Student: The target is the urease accessory protein UreE from Alphaproteobacteria, possibly one domain of it: MMITLEFEARFLRRKRMLTDCGLPFIVDLPETVSLDAGDAFLLDDGRRVIVRAAAEPVVEIRHKNLAKIAWHIGNRHTPCEIRQDYLVIRRDHVLEDLLVRLGTTLAIAEAPFNPEGGAYGVGRTHGHAH

The starting binder is this nanobody: EVQLVESGGGLVQPGGSLRLSCTTSTSLSSISRVGWYRQAPGKQRELVASISSLGPTYYADSMKGRFTISRDNARNTVFLEMNNLTTEDTAVYYCNAKIFKARGPSYDYWGQGTQVTVSS

Tutor: Every structure and effect here comes from a computer prediction, with nothing measured in a lab.

Student: Numbering residues sequentially along each chain, the first step is L54S/K98Y in the binder. What happens?

Tutor: The modelled interaction gets much weaker, and the binder can no longer be placed reliably. Its Leu54, in CDR2, originally rests against target Gly38 and Ile50, while Lys98 in CDR3 has no lasting contact. Serine may give up useful packing, or tyrosine may disturb CDR3, but the two cannot be separated. The starting design remains our reference, the best so far.

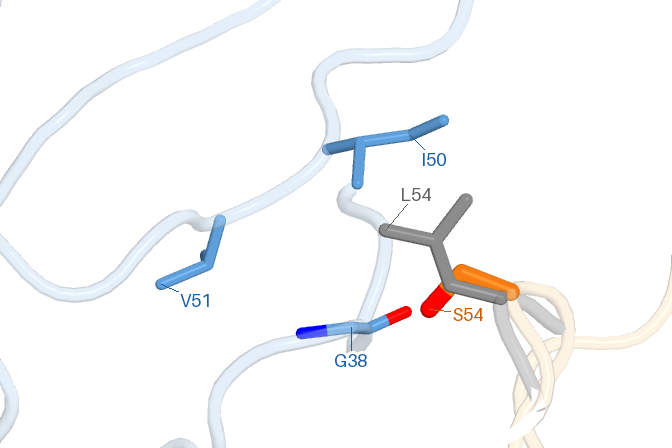
L54S is shown near target Gly38 and Ile50, with the old side chain gray, the new one orange and target residues blue. In every panel, a dashed line is a polar contact in that particular model; the discussion ignores those that don't recur across predictions.

Student: What about R33L/L54M?

Tutor: Predicted affinity decreases sharply, so neither mutation is kept. The binder's Arg33, in CDR1, forms salt bridges with target Asp36 and Asp39, which leucine cannot do. Methionine may also fit differently against target Ile50, though there is no trustworthy bound arrangement to check.

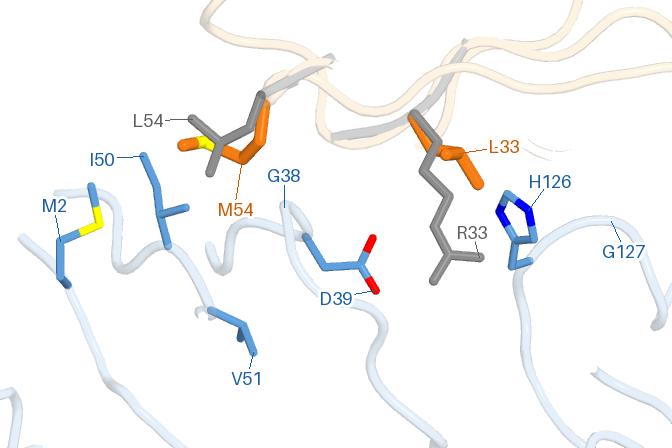
R33L/L54M is laid onto the earlier design's pose, near target Gly38, Asp39 and Ile50.

Student: How does F100D fare?

Tutor: It is expected to hurt badly and is dropped. Binder Phe100, in CDR3, lies against target Asp39 and shares a backbone hydrogen bond with Leu42. The variant has no dependable pose, but replacing a large nonpolar ring with a negative charge beside Asp39 plausibly costs packing and adds repulsion.

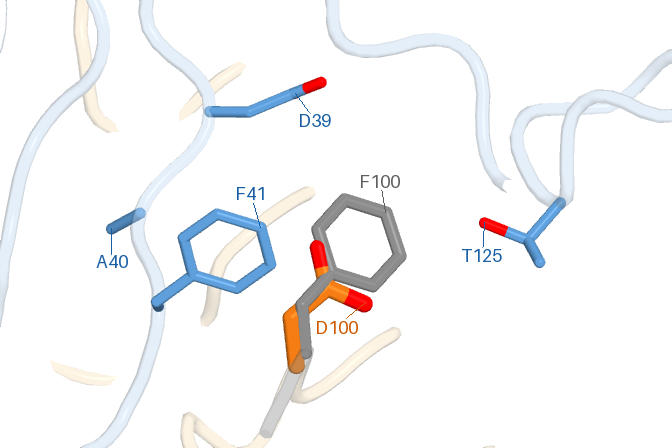
F100D is overlaid on the earlier pose beside target Asp39, Ala40 and Phe41.

Student: And S30D/A102V?

Tutor: The predicted effect is strongly negative, with no convincing placement, and the reference stays. Binder Ser30, in CDR1, has a backbone hydrogen bond to target Arg48. Ala102, in CDR3, pairs its backbone with target Asp28 and Leu42 and sits against Phe41. A branched valine might crowd that close pairing, although the new aspartate could also be responsible.

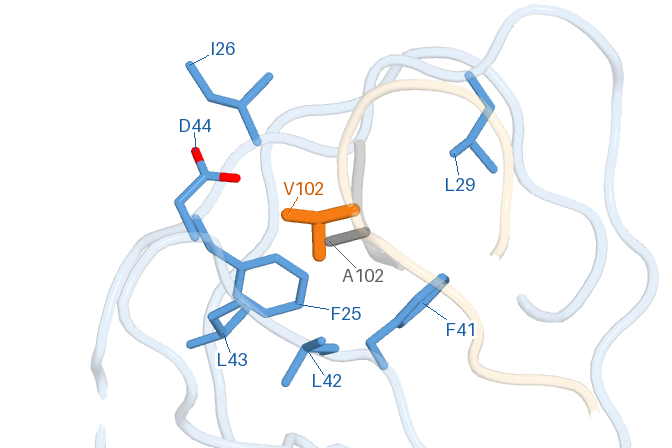
A102V is shown among target Phe25, Phe41, Leu42 and Leu43.

Student: What does Y107M do?

Tutor: Predicted affinity is about unchanged, so Tyr107 stays. Either residue at this CDR3 position only grazes target Leu42, which suggests it contributes little there. The backbone hydrogen bond from binder Ser30 to target Arg48 disappears without evident cost.

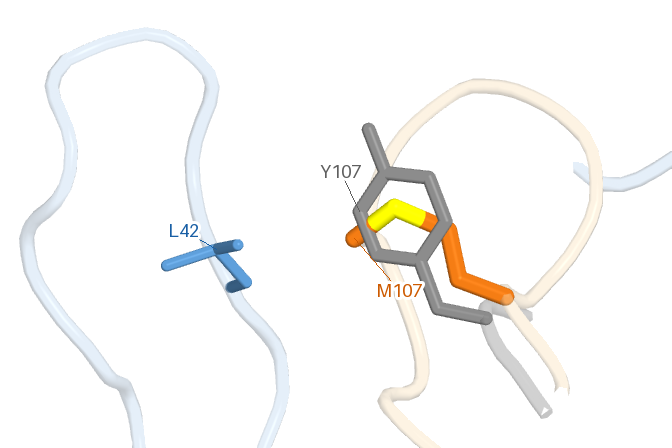
Y107M is shown beside target Leu42.

Student: What comes of P56I/Y58K, both in CDR2?

Tutor: The modelled interaction gets stronger, and this becomes the reference. Binder Pro56 only brushes target Ala37, whereas Ile56 packs against it. Tyr58 has no stable contact, whereas Lys58 lies along target Asp36 and forms a salt bridge with it. Both suit a loop offering a methyl group next to a negative charge. The pose also shifts, and binder Ser30 loses its bond to target Arg48, so neither mutation can be credited alone.

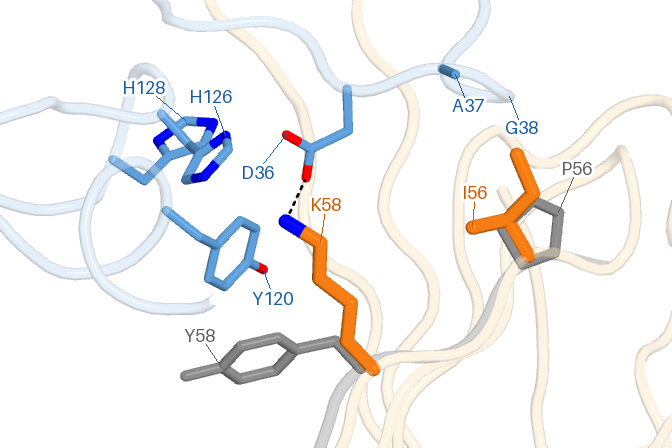
P56I/Y58K is shown with target Asp36, Ala37 and Gly38.

Student: On that background, what about S32T/S106A?

Tutor: The predicted effect is neutral, and the pair is not kept. In CDR1, Thr32 retains serine's hydrogen bond to the backbone of target Ala40 and adds packing against Asp39 and Ala40. Binder Phe100 also reaches target Leu35, while position 106 in CDR3 stays disengaged. The extra contacts bring no evident gain.

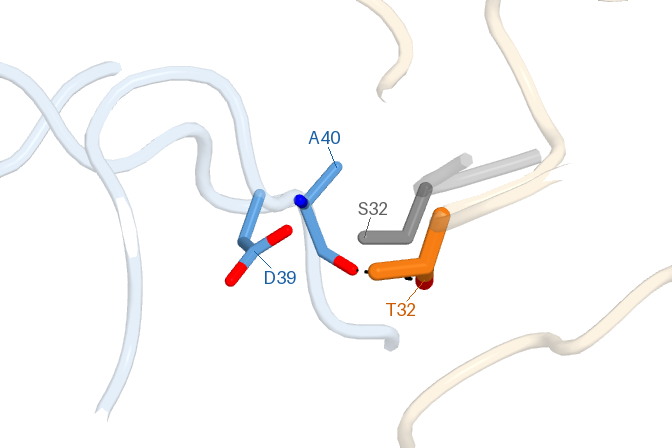
S32T is shown next to target Asp39 and Ala40.

Student: How about S30N?

Tutor: The modelled interaction holds about level, leaving the reference as it is. Serine and asparagine both just skim target Arg48. Elsewhere, binder Ser32 gains a hydrogen bond to target Asp39 and binder Phe100 meets target Leu35, again without a clear benefit.

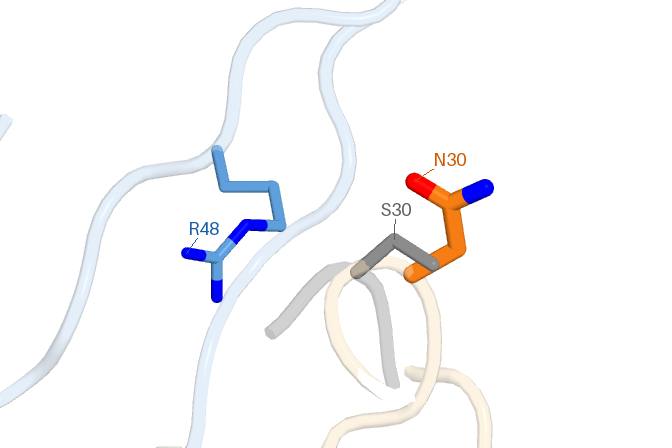
S30N is shown near target Arg48.

Student: What happens with R33S/R103T?

Tutor: Predicted affinity decreases, and both mutations are discarded. Ser33 loses arginine's salt bridges to target Asp36 and Asp39. In CDR3, Arg103 leans on target Ile26 and Asp28; threonine keeps the Asp28 contact, loses Ile26 and hydrogen bonds to Asp44. The missing charge pairing is a likely cause, though this step does not isolate it.

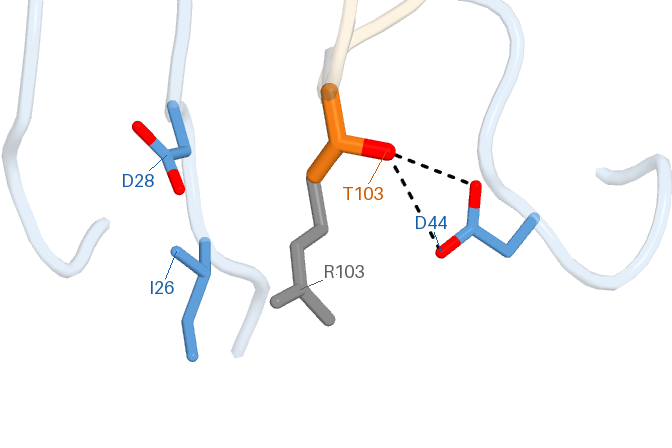
R103T is shown with target Ile26, Asp28 and Asp44.

Student: And S30N/F100I?

Tutor: Predicted affinity increases, and both mutations enter the reference. Ile100 keeps the backbone bond to target Leu42 and the packing against Asp39, and adds Leu35 and Phe41. Its branched, nonpolar side chain may fit that hydrophobic patch better than a flat ring. Since S30N alone is neutral, F100I is the likelier source, but Asn30 now hydrogen bonds to target Arg48 and could contribute in combination.

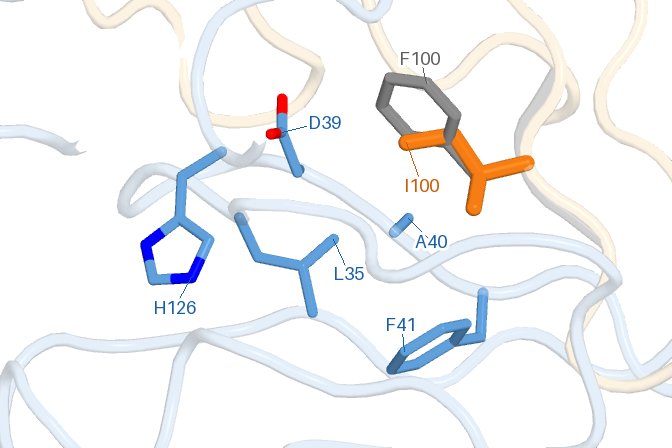
F100I is shown among target Leu35, Asp39 and Phe41.

Student: What is the effect of S106V?

Tutor: It is expected to help, and it is carried forward. Binder Ser106 has no persistent contact, while valine lightly touches target Leu29 and Val33. Meanwhile, binder Ile100 loses its packing against target Asp39. Valine may extend nonpolar coverage where the earlier alanine falls short, or it may steady the loop, but such faint contacts do not fully explain the gain.

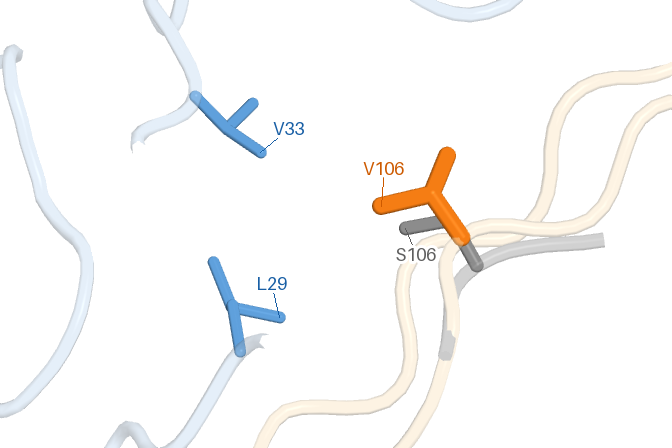
S106V is shown near target Leu29 and Val33.

Student: How does N30S/A102V turn out?

Tutor: The modelled interaction gets far weaker, so the reference stands. Binder position 30 is only marginally in contact before and after. Val102 keeps the backbone bonds to target Asp28 and Leu42 and touches Phe25 and Leu43 as well as Phe41. Binder Arg103 trades target Ile26 for a salt bridge with Asp44, and binder Lys101 and Val106 gain packing.

These contacts do not explain the loss. Still, both steps containing A102V fare very poorly, and exchanging serine and asparagine at 30 is neutral in an earlier background. I infer that valine may strain a spot suited to alanine.

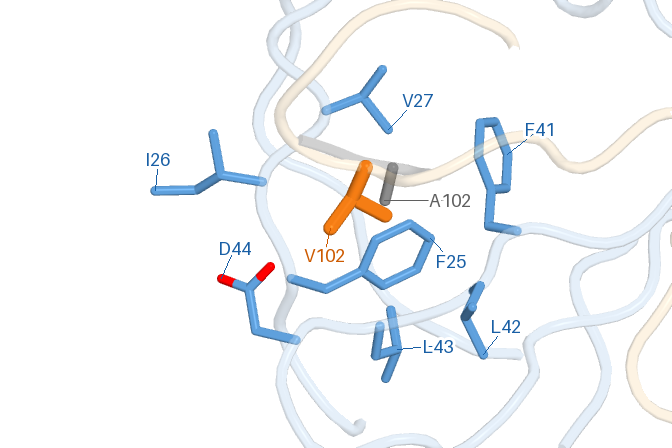
A102V is shown with target Phe25, Phe41, Leu43 and Asp44.

Student: What about I100D/K101P?

Tutor: The predicted effect is severely negative, with no reliable complex, and the pair is rejected. Binder Ile100 sits against target Phe41 and bonds to the backbone of Leu42, while Lys101 only grazes target Leu29 and Leu42. Aspartate again puts a charge by a nonpolar patch, and proline may distort the backbone between the hydrogen-bonded positions 100 and 102.

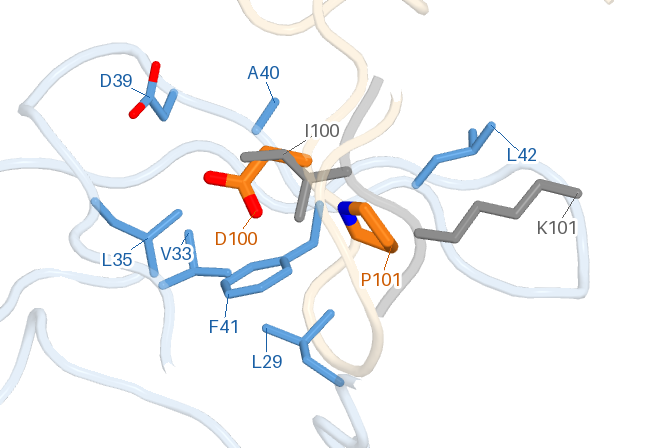
I100D/K101P is laid onto the earlier pose near target Leu29, Leu35, Phe41 and Leu42.

Student: What does K98R do?

Tutor: Predicted affinity hardly moves, and Lys98 stays. Neither side chain makes a consistent contact with the target, and the swap preserves the positive charge, so the interface probably changes little.

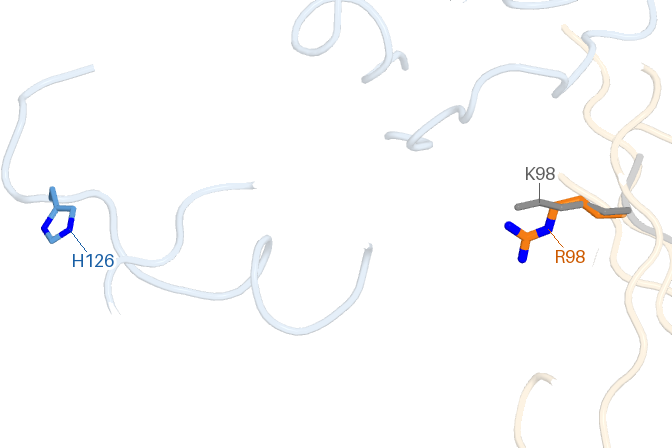
K98R is shown with target His126.

Student: And R33G?

Tutor: It is expected to hurt, so Arg33 is retained. Glycine removes the salt bridges to target Asp36 and Asp39, and renewed packing of binder Ile100 against Asp39 does not compensate. This mutation isolates position 33 and supports the idea that the acidic pair favors a positive partner, although glycine's flexibility may add to the cost.

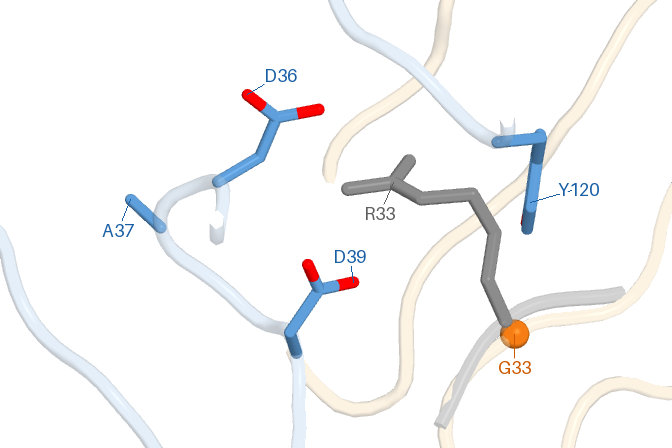
R33G is shown beside target Asp36, Ala37 and Asp39.

Student: How does L54P fare?

Tutor: The modelled interaction is about as strong as before, and the reference keeps leucine. Proline covers the same target residues, Gly38 and Ile50. Binder Ser53 loses its hydrogen bonds to Gly38, and Ser29 its packing against target Arg48. In exchange, binder Arg33 bonds to the backbone of target Ala37, and Ile100 meets target Asp39. Leucine itself thus seems dispensable when its packing is preserved.

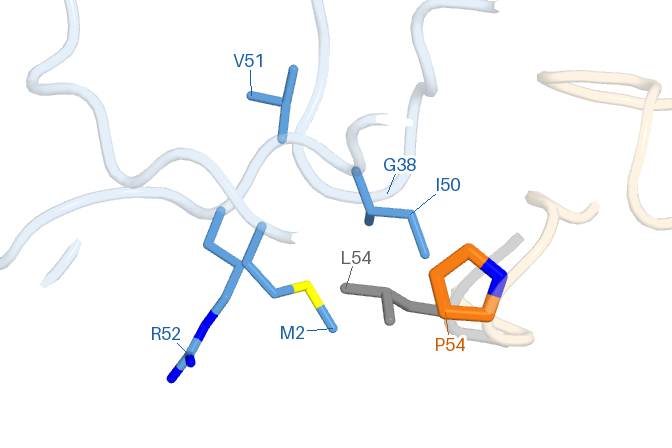
L54P is shown against target Gly38 and Ile50.

Student: What happens with S29M?

Tutor: The predicted effect is negligible, and the mutation is not adopted. At this CDR1 position, methionine keeps the backbone hydrogen bond and packing with target Arg48 but lacks serine's side-chain hydrogen bond. That hydroxyl therefore appears to matter little.

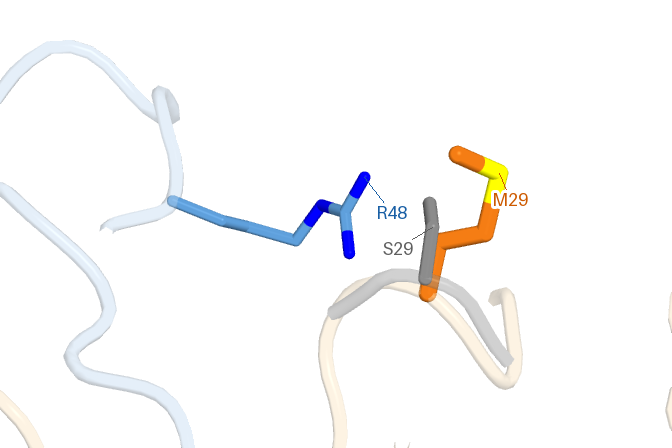
S29M is shown next to target Arg48.

Student: What about R33Y/L54R?

Tutor: Predicted affinity decreases steeply, no credible pose emerges, and the reference is unchanged. Tyrosine cannot replace the salt bridges from binder Arg33 to target Asp36 and Asp39. Arg54 brings a charge to where leucine covers target Gly38 and Ile50. The loss exceeds that of R33G, so either this charge or tyrosine's bulk may add a penalty.

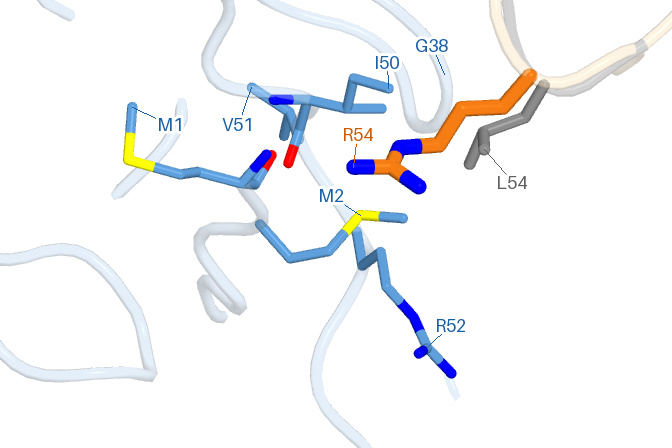
L54R is overlaid on the earlier pose near target Gly38, Ile50 and Arg52.

Student: Which design is best overall?

Tutor: The one carrying S30N/P56I/Y58K/F100I/S106V, which has a confidently predicted interface and a far stronger modelled interaction than the start: EVQLVESGGGLVQPGGSLRLSCTTSTSLSNISRVGWYRQAPGKQRELVASISSLGITKYADSMKGRFTISRDNARNTVFLEMNNLTTEDTAVYYCNAKIIKARGPVYDYWGQGTQVTVSS

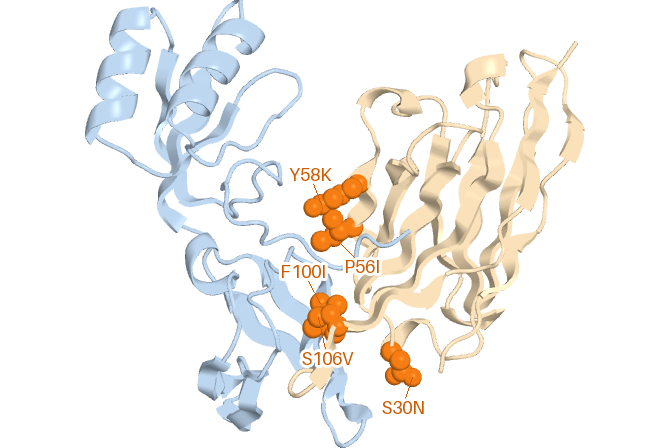
The whole final complex is shown with the target pale blue, the binder pale orange and side chains that differ from the start as orange spheres.

Student: So what does this target want from a binder?

Tutor: The predictions favor a CDR3 whose backbone, at positions 100, 102 and 104, hydrogen bonds to the target strands at Asp28 and Leu42. Around it they favor nonpolar side chains of suitable size: Ile99 against target Leu42, Ile100 and a small Ala102 against target Phe41, and Val106 near target Leu29 and Val33.

At the target loop from Asp36 to Asp39, they favor positive charge, with binder Arg33 bridging both aspartates and Lys58 pairing with Asp36. Beside these, binder Ile56 covers target Ala37, and leucine or proline at 54 covers target Gly38 and Ile50. The small polar Ser32 and Ser53 of the binder supply hydrogen bonds to the target backbone.

The predictions argue against removing Arg33 or putting aspartate at 100 and, less directly, against valine at 102. Proline at 101 and serine, methionine or arginine at 54 are suspect, but appear only alongside other mutations. The swaps tried at 29, 98 and 107 make little difference, and simply adding contacts does not reliably increase predicted affinity.